Biochemist: The target is a DUF192 domain-containing protein from Variovorax.

Target sequence: MRIVSLRSPQAQPFGPVRVAERGWDRTRGLLGRPRLAASEGLLIARCSSVHTVGMRYPIDVVFLDRSGQIVRIVERLKPMRMAWCPGAARVLELNAGQARHLALMPGLKLSGW

Starting minibinder: DKALEALLGFVEDAIEFLKSYKAYYKRKLKTAGGEEAAELARKIKLADKLIPELGKIAKKMKDGTYDPKTDGRKAAEKLAIVFKVFMPNQ

Modelled complex:
Amino acid sequence: MRIVSLRSPQAQPFGPVRVAERGWDRTRGLLGRPRLAASEGLLIARCSSVHTVGMRYPIDVVFLDRSGQIVRIVERLKPMRMAWCPGAARVLELNAGQARHLALMPGLKLSGW
Amino acid sequence: DKALEALLGFVEDAIEFLKSYKAYYKRKLKTAGGEEAAELARKIKLADKLIPELGKIAKKMKDGTYDPKTDGRKAAEKLAIVFKVFMPNQ
Repeated sequence: MRIVSLRSPQAQPFGPVRVAERGWDRTRGLLGRPRLAASEGLLIARCSSVHTVGMRYPIDVVFLDRSGQIVRIVERLKPMRMAWCPGAARVLELNAGQARHLALMPGLKLSGW
Repeated sequence: DKALEALLGFVEDAIEFLKSYKAYYKRKLKTAGGEEAAELARKIKLADKLIPELGKIAKKMKDGTYDPKTDGRKAAEKLAIVFKVFMPNQ
């Protein structure tokens, strides 16, 4: 998987962010991977839904449109839950609390992938 | 106890997802054509079937008539369809 630093208008670049572009990496998300370190993230291409079946910790879920604009954030999505954002083009998964720490909010445009 | 609460929460999430999917894509179906329209219509019909089936199971969990063996198997089968058809990751 490719590793990048993402940029936000309000903060310095953050990461490392792994980019899941194809195949099982996109399907699995964080399942079966080590818990993210504080600033780590997973950016999933061509994705508008998330489930946390099989996970043991909550995550923050950031839905992005095709332009990289944040259209919805679900904070602290617990294990054994799911979320969907119609029309989203990518999903950024972060540690629970990280979206707030980075001051992410709907309308902000992320870049760097 | 806690496992049942978690499963109920997930079943309810799946129902909300399917309802939202149906509402969103019914609008897009009005302007879609060809194979895209046929696929959306098929998925909408499947969502229409799954919603009440999952709802019945959720009701059993809430009213105490849930049987883990039979109802649990049904829930797992229907949720697998939701993952396969509506959350393909591609």

Structural biologist: All structures and binding effects here are computed predictions, with no experimental measurements behind them.

Biochemist: What happens with F to T at position 10 and D to T at position 13, in the binder's first helix?

Structural biologist: Binding is predicted to weaken sharply, and no reliable complex emerges. F10 originally rests against the target's H51, V53, M80, R81 and M82, while D13 makes a salt bridge to R81 and a hydrogen bond to M82's backbone. Threonine has neither the ring's bulk nor the acid's charge, so either loss could matter.

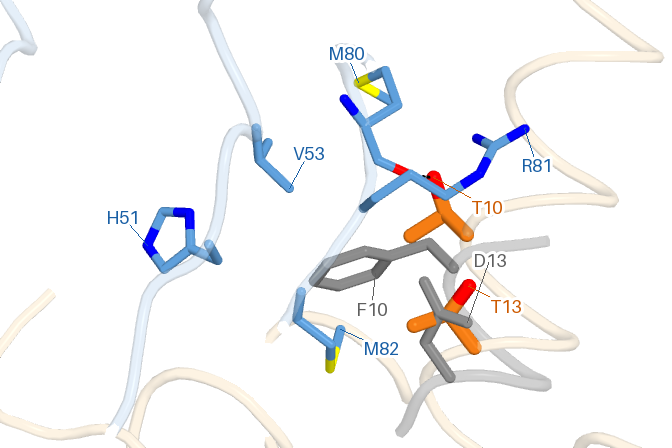
F to T at positions 10 and 13 beside H51, V53 and M80 to M82 would be incomplete without the second starting residue, D13, also shown, with old side chains gray, new ones orange and target residues blue. These views use one predicted model apiece and draw its polar contacts as dashes; a bond that most other predictions lack is treated as absent in the text.

Biochemist: And D to I at position 13, with F to Q at position 83 in the third helix?

Structural biologist: This pair is also predicted to weaken binding greatly, leaving the placement uncertain. Isoleucine cannot form D13's polar bonds, and glutamine replaces a ring lying against the target's H51. Their effects cannot be separated.

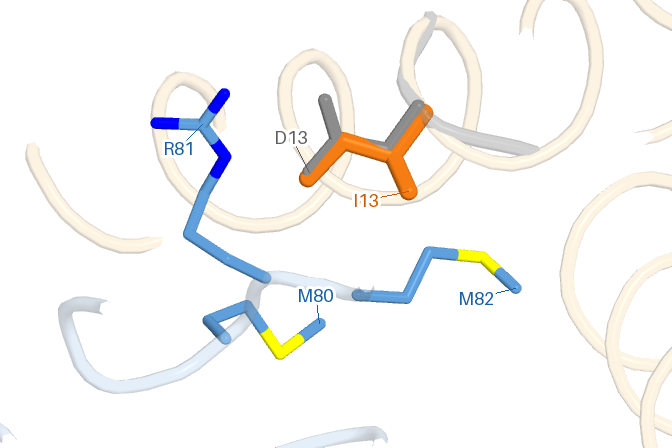
D to I at position 13, overlaid on the earlier pose, near target M80, R81 and M82.

Biochemist: What about F to R at position 10 and N to H at loop position 89?

Structural biologist: Much weaker binding is predicted, again without a dependable pose. Arginine would bring positive charge to a partly oily patch beside the target's R81. Replacing N89 may also disturb its contact with the target's R26.

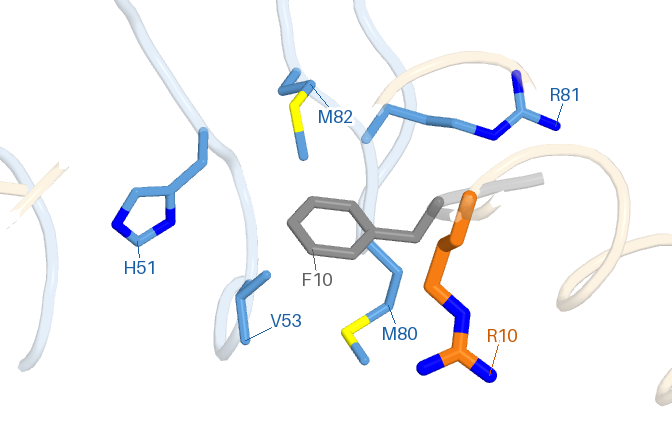
F to R at position 10, with target H51, V53 and M80 to M82.

Biochemist: How do G to A at position 9 and A to V at position 14 fare?

Structural biologist: They are predicted to strengthen binding, making this the best design so far. Before and after, they only graze the target's R81 and M82, respectively, so contacts explain little. Alanine may steady the first helix, since it favors helices more than glycine does.

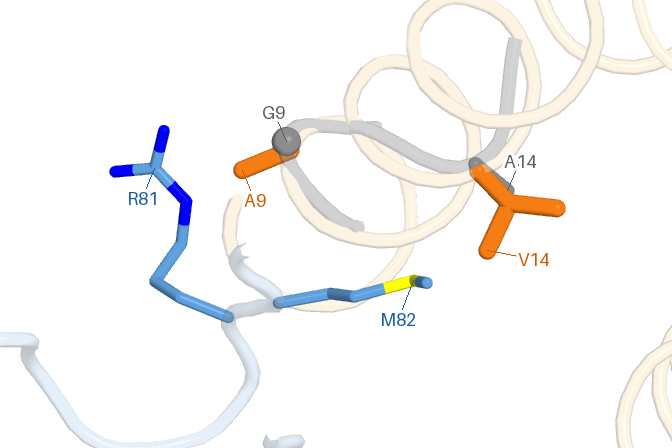
G to A at position 9 and A to V at position 14, near target R81 and M82.

Biochemist: On that design, what of A to G at position 6 and Q to S at position 90?

Structural biologist: Predicted binding hardly changes, so neither is kept. Glycine gives up most of A6's contact with the target's M80, and the binder's last residue still only skims the target. Both contacts look peripheral.

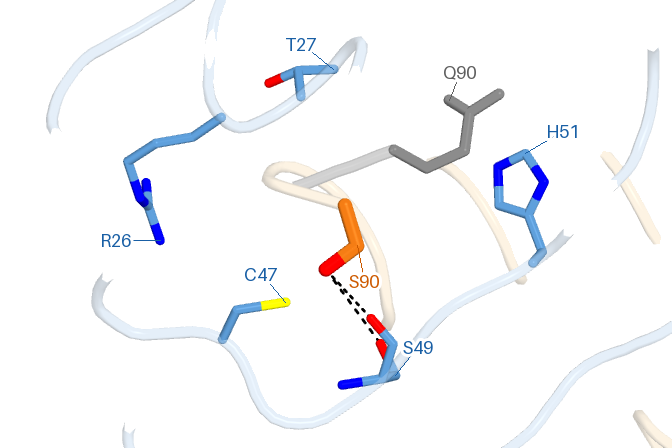
Q to S at position 90, near target R26, T27 and H51.

Biochemist: What comes of M to I at position 61 and F to I at position 83?

Structural biologist: The pair is predicted to strengthen binding and is carried forward. Position 61, in the second helix, makes no lasting target contact either way. I83 sits against the target's H51 as F83 did, so a ring seems unnecessary there. The contacts don't reveal which mutation helps.

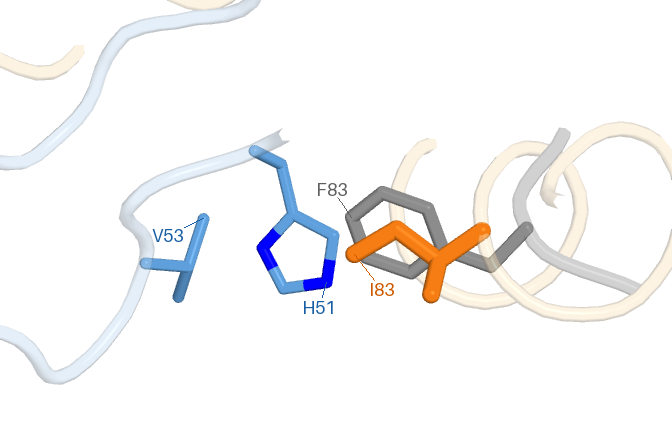
F to I at position 83, beside target H51 and V53.

Biochemist: Back in the first helix, how about F to H at position 17 and Y to Q at position 21?

Structural biologist: That is predicted to weaken binding substantially. H17 still meets the target's M82 and W84, and Q21 still meets W84. Both replacements are more polar, and probably cover this hydrophobic surface less well.

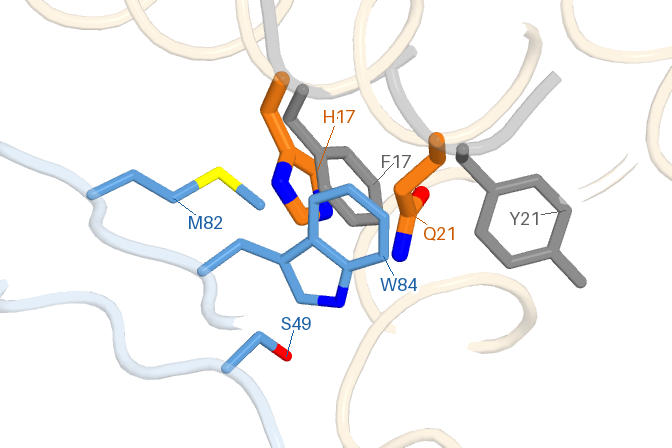
F to H at position 17 and Y to Q at position 21, with target S49, M82 and W84.

Biochemist: And Y to I at position 21 with F to N at position 86?

Structural biologist: A large loss of binding is predicted. I21 keeps contact with the target's W84, and position 86 only brushes its S49 either way, leaving no clear explanation. Losing F86 might loosen the binder's own packing.

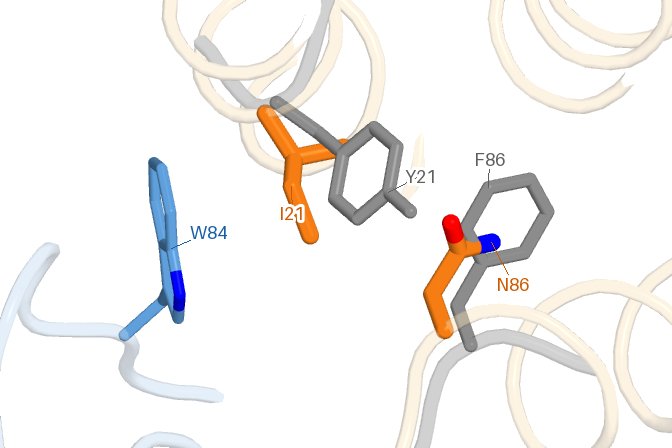
Y to I at position 21 and F to N at position 86, with target W84.

Biochemist: What about F to I at position 17 and Q to A at position 90?

Structural biologist: Binding is expected to weaken considerably. I17 still reaches the target's M82 and W84, but the binder's S20, Y21 and Y24 stop packing against W84, despite new hydrogen bonds from S20 and Y21. With position 90 marginal, the lost ring is the likelier cause.

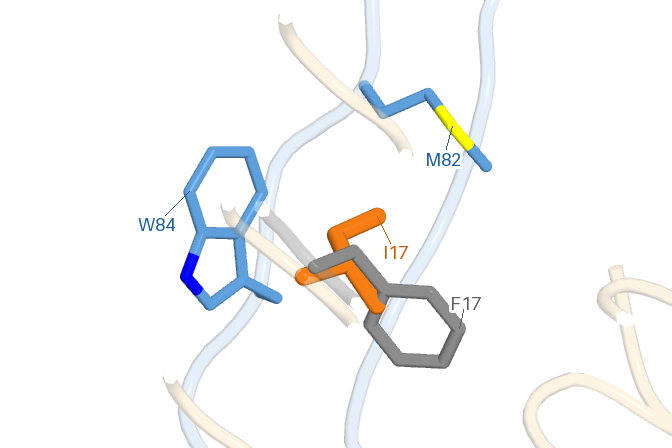
F to I at position 17, beside target M82 and W84.

Biochemist: Suppose the mutations are F to W at position 17 and S to W at position 20?

Structural biologist: These are predicted to weaken binding greatly. W17 adds contact with the target's S49, and W20 with its P86, but the binder's F10 leaves M82, while Y21 and Y24 leave W84. The bulky rings may crowd out their neighbors.

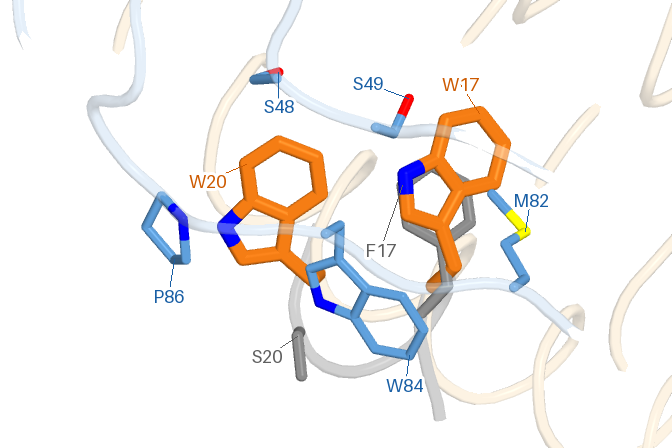
Tryptophans replacing F17 and S20, with target S49, M82, W84 and P86.

Biochemist: And F to R at position 17 with S to L at position 20?

Structural biologist: Predicted binding falls steeply, with no trustworthy pose. Arginine probably suits the target's M82 and W84 poorly, and leucine adds bulk where a small serine met W84.

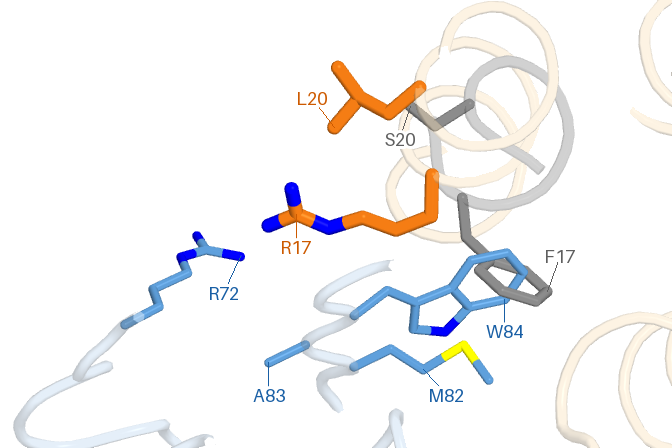
F to R at position 17 and S to L at position 20, near target M82 and W84.

Biochemist: What happens with V to A at position 14 and Y to V at position 24?

Structural biologist: The candidate is predicted to strengthen binding greatly and becomes the best design so far. Position 14, alanine again, still just grazes the target's M82. V24 keeps Y24's contact with the target's P86 but releases W84. That tryptophan now touches the binder's E16 and hydrogen-bonds to S20, while F17 reaches the target's S49. The smaller valine may let the helix settle, though neither mutation is isolated.

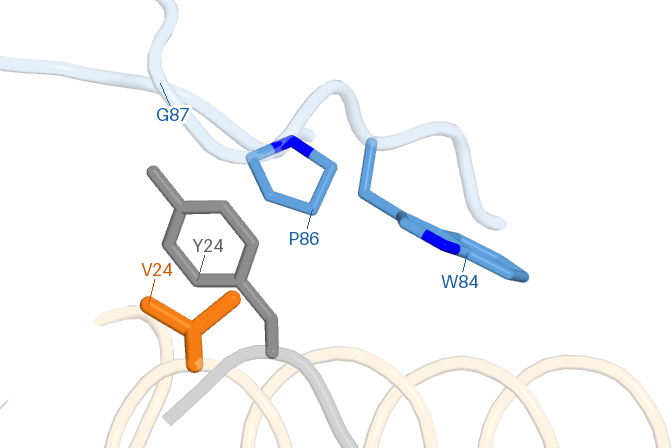
Y to V at position 24, beside target W84, P86 and G87.

Biochemist: From there, what of Y to Q at position 21 and K to L at position 43?

Structural biologist: Binding is predicted to stay about level, so neither is adopted. Q21 loses Y21's hydrogen bonds to the target's S48 and its packing against W84 and P86. Position 43 remains off the interface. Y21 therefore looks dispensable here, which points tentatively to H17 in the earlier candidate containing Q21.

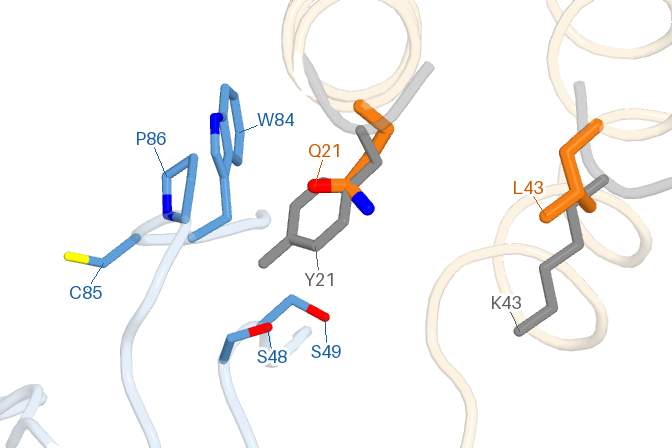
Y to Q at position 21 and K to L at position 43, with target S48, W84 and P86.

Biochemist: How about A to P at position 14 and M to I at loop position 87?

Structural biologist: They are predicted to weaken binding severely. M87 spans the target's S49, V50, H51 and M82, whereas the shorter isoleucine reaches only H51. Proline presses against M82 but may distort the helix, and the binder's F10 loses H51 and V53.

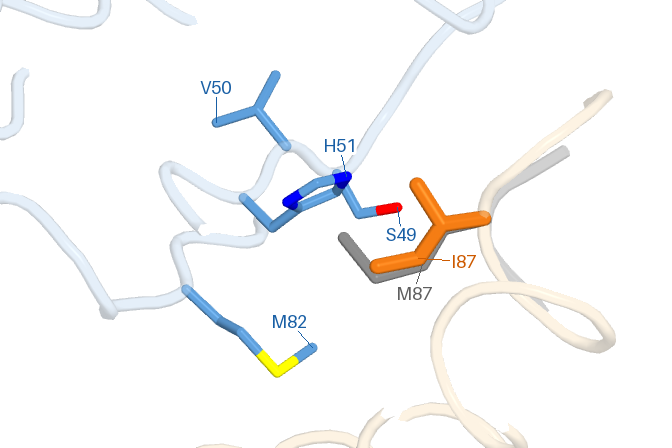
M to I at position 87, with target S49, V50, H51 and M82.

Biochemist: And F to Y at position 17 with S to Y at position 20?

Structural biologist: Weaker binding is predicted. Y17 preserves the ring's contacts and hydrogen-bonds to the target's S49. However, Y20 trades serine's hydrogen bond to W84 for contact with P86, and the binder's Y21 loses S48 and P86. Crowding is again plausible.

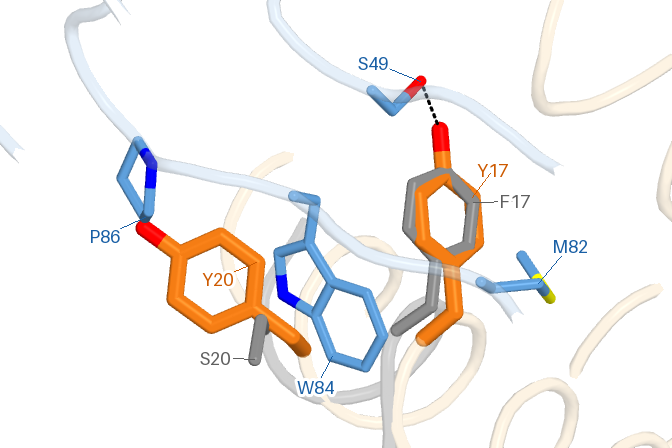
Tyrosines replacing F17 and S20, with target S49, M82, W84 and P86.

Biochemist: What about A to D at position 6 and E to V at position 16?

Structural biologist: Predicted binding is essentially unchanged, and the best design so far stands. D6 still touches the target's M80, and V16 its W84, suggesting both sites accept quite different chemistry.

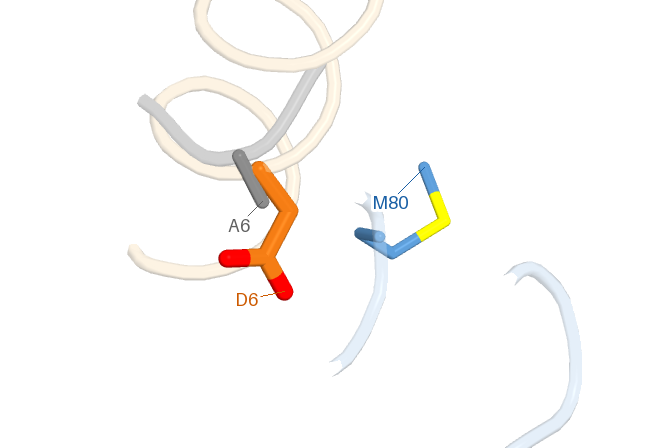
A to D at position 6, beside target M80.

Biochemist: And A to D at position 6 with V to K at position 82?

Structural biologist: This combination is predicted to weaken binding. D6 retains the target's M80, but K82 loses valine's faint contact with its M82. The binder shifts, pulling F10 and I83 off the target's H51. Since D6 was tolerated before, the lysine is the stronger suspect.

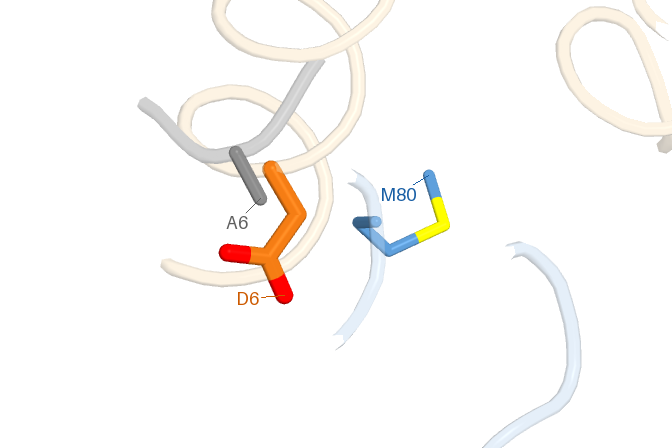
A to D at position 6, with target M80.

Biochemist: How do F to L at position 10 and Y to Q at position 21 fare?

Structural biologist: Little change in binding is predicted, so neither is retained. Q21 again loses its target contacts. L10 gives up H51 but holds V53, M80, R81 and M82, suggesting that hydrophobic bulk can substitute for the ring.

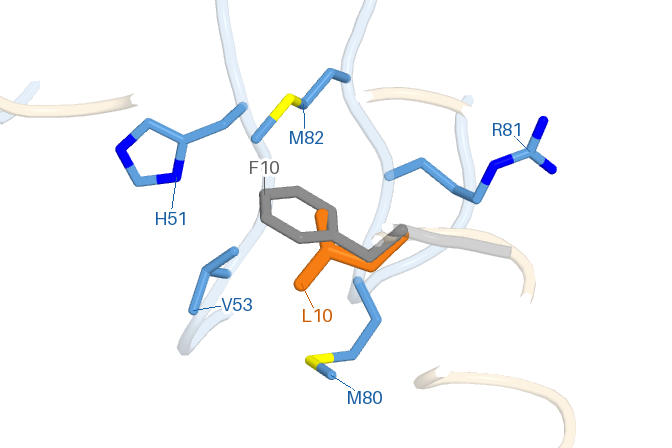
F to L at position 10, with target H51, V53 and M80 to M82.

Biochemist: Which design is best overall?

Structural biologist: The one carrying G to A at position 9, Y to V at position 24, M to I at position 61 and F to I at position 83. It is predicted to bind far more strongly than the starting design, with a confidently modelled interface.

Final sequence: DKALEALLAFVEDAIEFLKSYKAVYKRKLKTAGGEEAAELARKIKLADKLIPELGKIAKKIKDGTYDPKTDGRKAAEKLAIVIKVFMPNQ

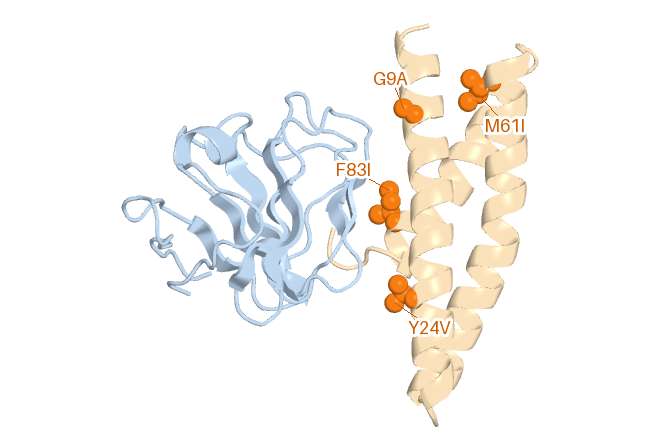
The final complex, with the target pale blue, the binder pale orange and side chains that differ from the start as orange spheres.

Biochemist: What does this target want from a binder?

Structural biologist: The predictions favor hydrophobic cover over the target's H51, V53 and M80 to W84. On the binder, that means phenylalanine or leucine at position 10, phenylalanine at 17, isoleucine at 83 and methionine's long reach at 87. They also favor keeping D13 paired with the target's R81, a small serine at position 20 beside W84, and valine at 24 against P86. N89 adds hydrogen bonds to the target's R26 and R46, while positions 6, 16 and 90 look more forgiving.

The predictions discourage polar or charged replacements at positions 10 and 17, losing the acid at 13, bulk at 20, proline at 14, lysine at 82 and asparagine at 86. Because the mutations come in pairs, each individual preference remains an inference.